Q: What surface does this nanobody cover on its target, a DUF1659 domain-containing protein from Enterococcus?

The target: MIQKLGTKLQVQIEQAGEDKQKKVNFQNVIDNPPEADVVKLGEIMAELSQPGSSLDSVIMTVQSRITKEVE

The starting nanobody: EVQLVESGGGVVQPGRSLRLSCAASGFTFSDYAMHWVRQAPGKGLEWIGYISSSGVAFYNPSLKSLVTISRDDSTNTLYLQMNSLRAEDTAIYYCAKEQSPGYYVFTGLASLYWGKGTLVTVSS

Predicted starting complex, target first:
Amino acid sequence: MIQKLGTKLQVQIEQAGEDKQKKVNFQNVIDNPPEADVVKLGEIMAELSQPGSSLDSVIMTVQSRITKEVE
Amino acid sequence: EVQLVESGGGVVQPGRSLRLSCAASGFTFSDYAMHWVRQAPGKGLEWIGYISSSGVAFYNPSLKSLVTISRDDSTNTLYLQMNSLRAEDTAIYYCAKEQSPGYYVFTGLASLYWGKGTLVTVSS
Repeated sequence: MIQKLGTKLQVQIEQAGEDKQKKVNFQNVIDNPPEADVVKLGEIMAELSQPGSSLDSVIMTVQSRITKEVE
Repeated sequence: EVQLVESGGGVVQPGRSLRLSCAASGFTFSDYAMHWVRQAPGKGLEWIGYISSSGVAFYNPSLKSLVTISRDDSTNTLYLQMNSLRAEDTAIYYCAKEQSPGYYVFTGLASLYWGKGTLVTVSS
């Protein structure tokens, strides 16, 4: 039995003059979000960050639970 | 001519709920993603979320699950449901239209077509 546990996004933002990326987490995202929406979310979060920030990437994590049936 | 007219603002008590409406005209509403953005007095813009042309909503993670965005393509109306309002939710609330339908390279919140806004004041 497969039970979907959810989809999460982590937006990776490059900040000018900094070594560390800023990360923005989206919890409880819909299953199979369209790539265009994922990129748009990332771009919006980059814009809301400090000046000179840009979107690097978005990490999508999908979790499922697989259990055997018990008689 | 593209027009976006927000309504439903006003003075509400903390803890209450409010639904804002945005009446759209001058374009094929069902083809466009639509945004809600707000600006509190003396503060910068805060993006609330958007809803795709297919009706799937995405939200600013800092605003929690207290807001719901919906659309009614048969009446060309965008909605923002806000629950458990707090004084910090006092702001001018704007609806905004993306420049192009379908897939669209996002070029910033300033590139959206903005309505005139509706004031929400949360006060006892």

A: It covers a helix offering nonpolar L41, I44 and M45 beside charged D37, K40 and E47, plus a neighbouring loop and strand. All structures and outcomes here are computed, not measured. Numbering is sequential along each chain. Each step makes replacements in the template, the best binder so far.

Q: What does F58V+F106M do?

A: The modelled interaction gets much weaker. CDR2's F58 lies against target I30, D37 and L41, and CDR3's F106 against K40, E43 and I44, but the variant has no reliable placement. Losing those aromatic faces may be why.

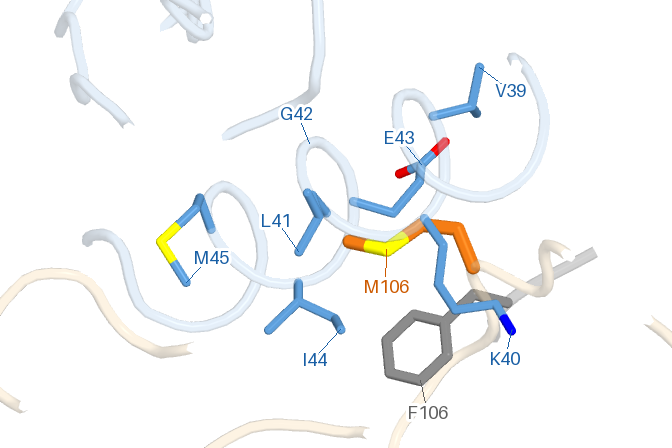
F106M is overlaid on the template's pose near target K40, E43 and I44, with the old side chain gray, the new one orange and target residues blue. The close-ups each come from a single predicted structure, whose polar contacts are dashed; the discussion ignores those that don't recur across predictions.

Q: And A33W+L109Y?

A: Predicted strength is essentially unchanged, so the template stays. In CDR1, A33 only grazes target K40, whereas W33 covers A36, D37 and K40. In CDR3, Y109 gives up leucine's packing and backbone hydrogen bond with target E47 and rests on L48. Gains and losses may cancel.

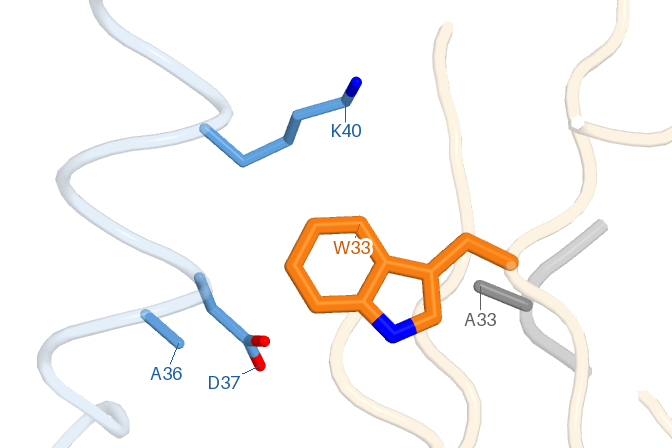
A33W is shown with target A36, D37 and K40.

Q: How does Y50W+F106S fare?

A: It greatly weakens the modelled interaction. CDR2's Y50 hydrogen-bonds to target D37 and lies against K40, L41 and I44. Tryptophan may crowd that spot while serine removes F106's ring, but the variant's placement is uncertain.

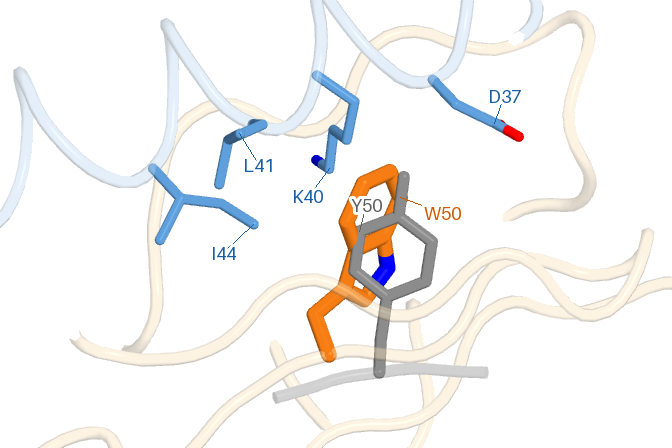
Y50W appears with target D37, K40, L41 and I44.

Q: What about Y59F+Y104G?

A: The modelled interaction becomes much stronger, making this the template. CDR2 position 59 just brushes target F26 either way. In CDR3, Y104 has no lasting contact, while G104 makes a backbone hydrogen bond to target K40. Binder S52 and S54 gain hydrogen bonds to target D37 as binder Y50 loses one. Glycine's flexibility may let the loop settle closer, though neither replacement is tested alone.

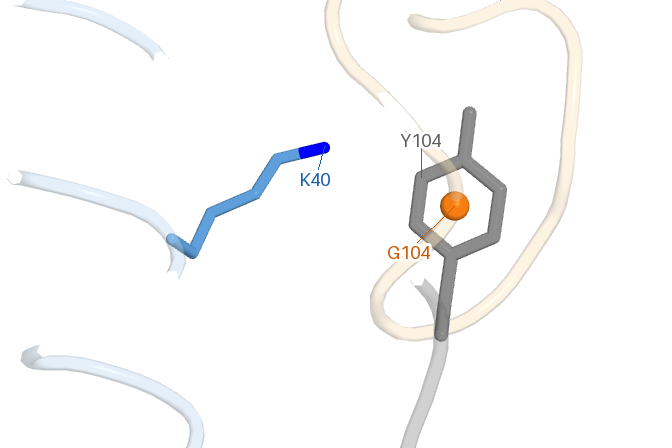
Y104G is shown beside target K40.

Q: What comes of F29I+V56T?

A: A stronger modelled interaction, so both carry forward. CDR1 position 29 makes no lasting contact either way. CDR2's V56 touches target I30, P34 and D37; T56 keeps I30 and D37 and adds a hydrogen bond to the latter. Threonine's methyl and hydroxyl plausibly suit this mixed patch, though F29I may contribute indirectly.

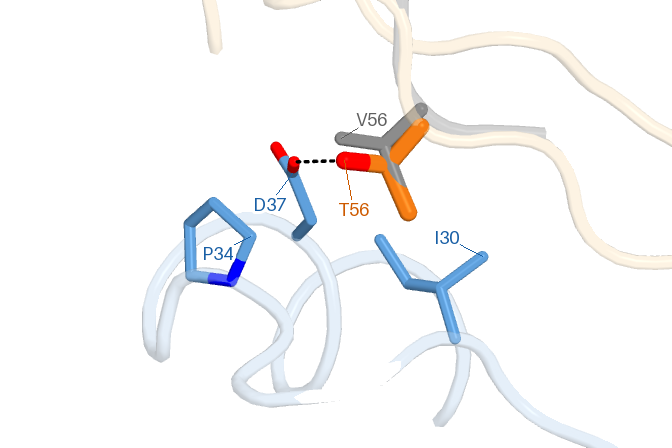
V56T appears with target I30, P34 and D37.

Q: And T107S+G108K?

A: The modelled interaction weakens. Both original CDR3 residues skim target E47; S107 loses that touch, and K108 still only skims it despite its opposite charge. These contacts do not explain the decline.

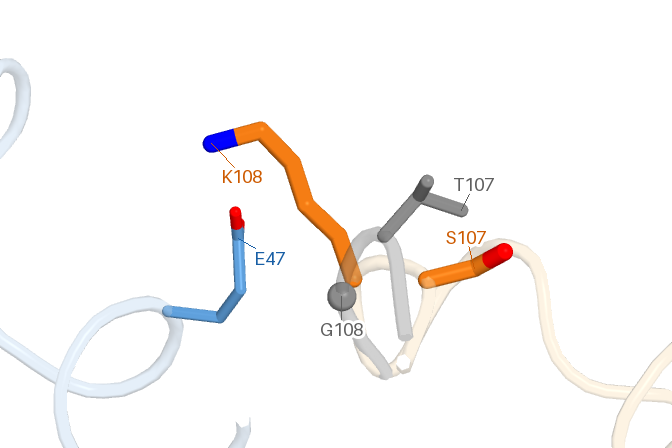
T107S+G108K is shown near target E47.

Q: What happens with Y50K+G104N?

A: The modelled interaction is far weaker, with no dependable pose. Lysine replaces a ring lying on target K40, L41 and I44, and might repel K40. Asparagine may disfavor the backbone shape that lets binder G104 bond to that same target lysine.

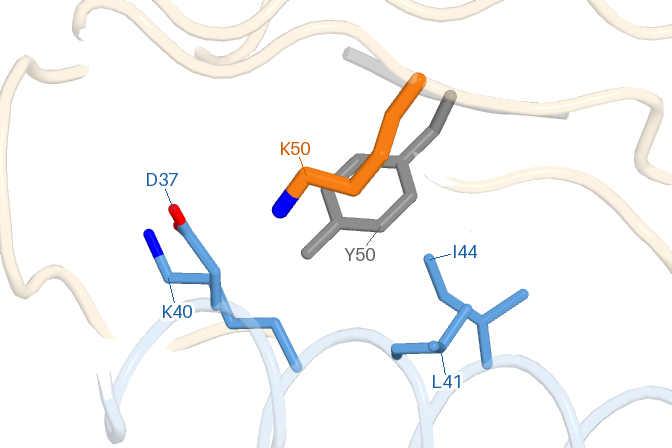
Y50K appears with target D37, K40, L41 and I44.

Q: How about F58Y+F106K?

A: Predicted strength falls sharply. Y58 adds a hydrogen bond to target D37 but loses F58's contact with target L9, and binder S52 and S54 lose their D37 bonds. K106 abandons target I44, E47 and L48, which F106 covers in this template. Added polarity may suit neither site.

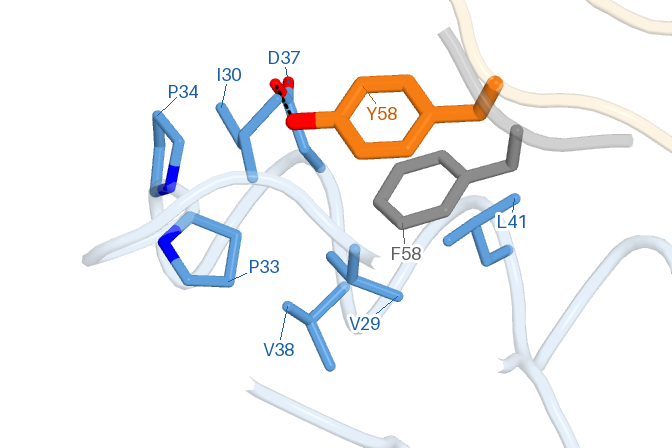
F58Y is shown with target residues including D37, V38 and L41.

Q: And F58R+Y103W?

A: This pair leaves the modelled interaction much weaker, and no placement is trustworthy. Arginine brings charge to a position facing target L9 and L41. CDR3's Y103 rests on target A36 and D37 and hydrogen-bonds to D37, and tryptophan lacks its hydroxyl. Either replacement could be responsible.

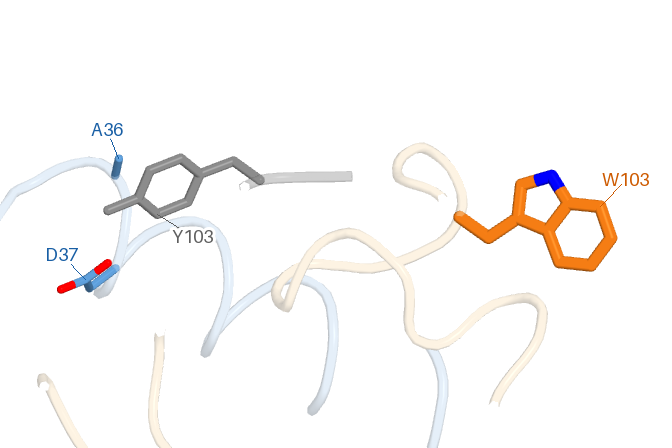
Y103W is overlaid on the template's pose beside target A36 and D37.

Q: What does S54Y+F106Y give?

A: A far weaker modelled interaction. CDR2's Y54 trades serine's hydrogen bond to target D37 for packing against P34 and D37. Y106 hydrogen-bonds to target E47 but leaves L48, and binder Y103 loses target D37. The new contacts apparently cannot repay those losses.

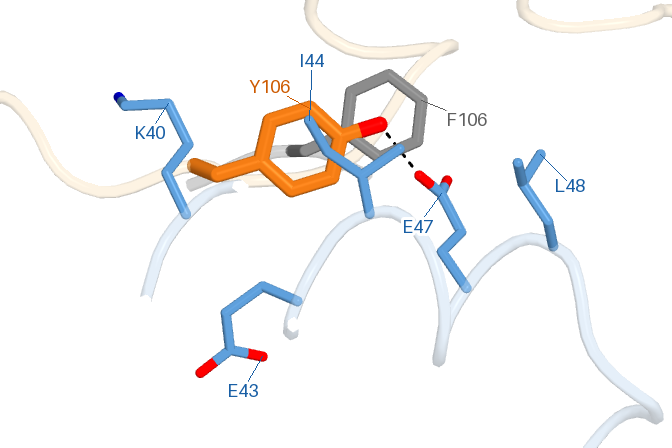
F106Y appears with target K40, E43, I44, E47 and L48.

Q: What about T56I+F58V?

A: The modelled interaction weakens greatly, leaving the pose unresolved. Isoleucine lacks threonine's hydroxyl for bonding to target D37, and valine is probably too short to span target L9 and L41.

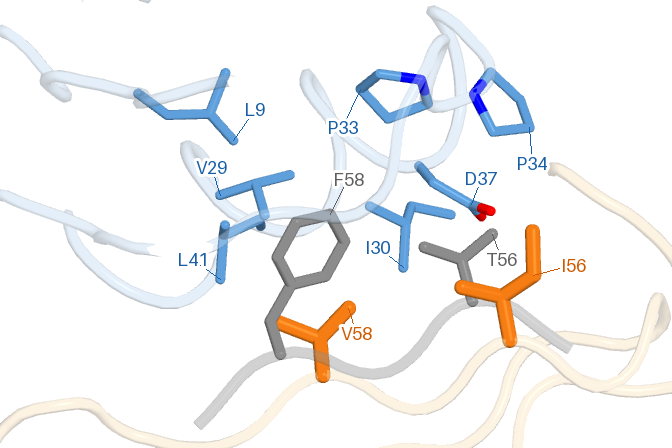
T56I+F58V is shown with target residues including L9, I30, D37 and L41.

Q: And V105T+F106V?

A: Predicted binding is much weaker. CDR3 position 105 loses its faint touch on target K40. V106 merely grazes target K40, I44 and E47 and misses L48, suggesting that nonpolar character without reach is insufficient.

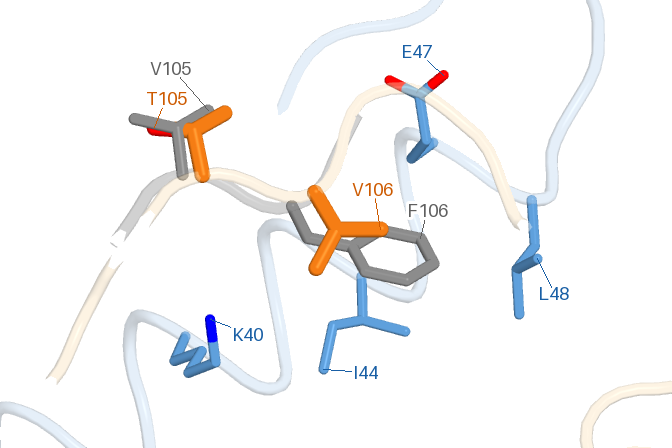
V105T+F106V appears with target K40, I44, E47 and L48.

Q: How does F58M+L109I turn out?

A: The modelled interaction gets far weaker. M58 keeps target L9 and L41 but loses D37, while I109 meets target L48 as leucine does. Binder S52 also stops packing against D37. These modest changes do not readily explain so large a drop.

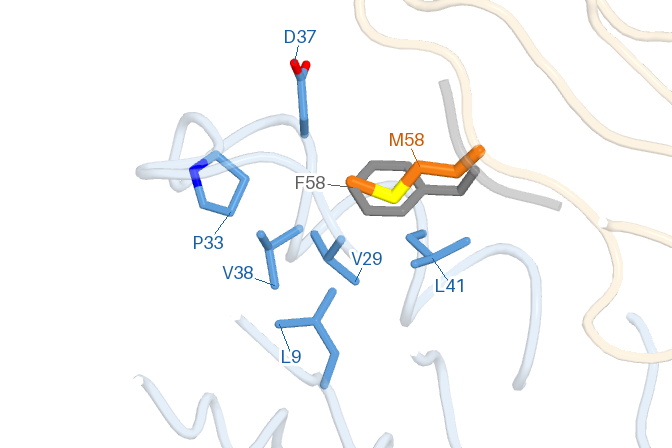
F58M is shown with target residues including L9, D37 and L41.

Q: What follows from H35L+T56N?

A: A large loss of predicted strength. CDR1's H35 rests on target I44, which L35 hardly reaches. N56 keeps target I30 and the hydrogen bond to D37, but no longer packs against D37. Binder S54 loses its D37 bond and binder F58 loses target L9, so the surrounding fit may be disturbed.

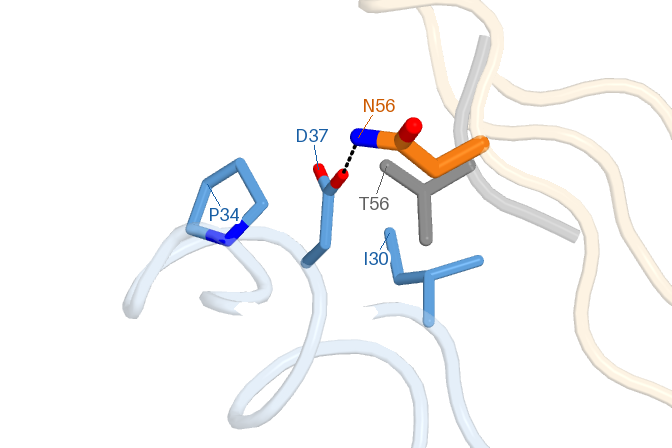
T56N appears with target I30, P34 and D37.

Q: And F106H+T107Y?

A: The modelled interaction comes out much weaker. H106 keeps target I44 and hydrogen-bonds to E47 but loses L48, while Y107 loses threonine's slight touch on E47. Binder E98's salt bridge with target K40 also disappears. A polar ring seems a poor substitute at 106.

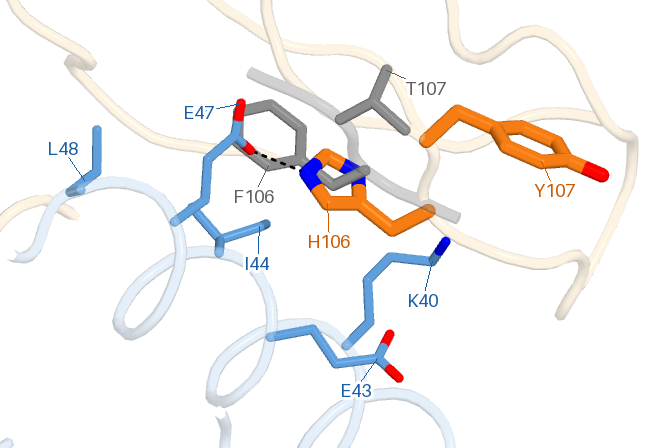
F106H+T107Y is shown with target K40, E43, I44, E47 and L48.

Q: What does V105W+L109V do?

A: It weakens the modelled interaction. Despite its size, W105 only brushes target K40, as valine does. The shorter V109 scarcely reaches target L48, and losing leucine's packing there may be the cost.

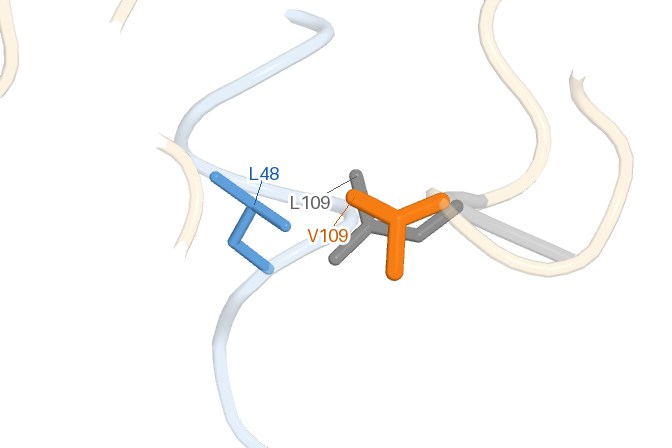
L109V appears beside target L48.

Q: How about F58W+F59W?

A: The modelled interaction gets weaker. W58 keeps target L9, D37 and L41 and adds V29, P33 and V38, while position 59 still only grazes target F26. However, binder H35 loses its packing on target I44, as do binder S52 and T56 on target D37. The larger ring may displace its neighbours.

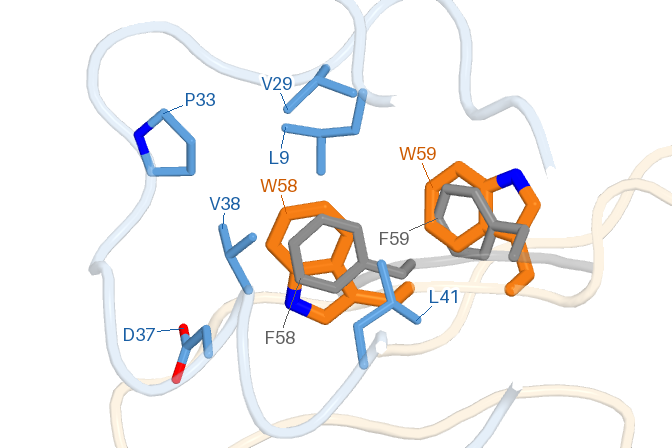
F58W+F59W is shown with target L9, V29, P33, D37, V38 and L41.

Q: Which design is best overall?

A: The template carrying F29I+V56T+Y59F+Y104G, with a confidently modelled interface and much stronger predicted binding than the start.

Its sequence: EVQLVESGGGVVQPGRSLRLSCAASGFTISDYAMHWVRQAPGKGLEWIGYISSSGTAFFNPSLKSLVTISRDDSTNTLYLQMNSLRAEDTAIYYCAKEQSPGYGVFTGLASLYWGKGTLVTVSS

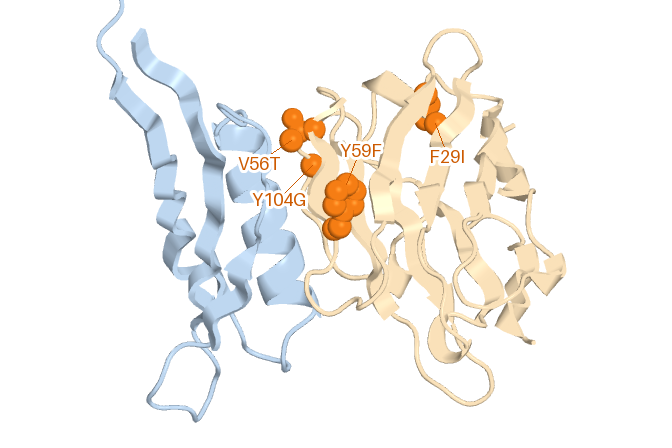
The whole final complex shows the target pale blue and the binder pale orange, with side chains that differ from the start as orange spheres.

Q: What does this target want from a binder?

A: The predictions favor hydrogen-bond donors around target D37, supplied by binder Y50, S52, S54, T56 and Y103. Target K40 takes a salt bridge from binder E98 and a backbone hydrogen bond from binder G104.

The nonpolar surface favors phenylalanine at binder 58, against target L9 and L41, and at 106, against target I44 and L48. Binder H35, W47, Y50 and L109 complete the helix packing, while P61 meets the target strand.

The predictions argue against smaller, more polar or charged residues at 58 and 106, extra bulk at 58, and replacing Y50, although paired replacements leave individual blame uncertain. They favor preserving the network around target D37 over adding contacts at its expense.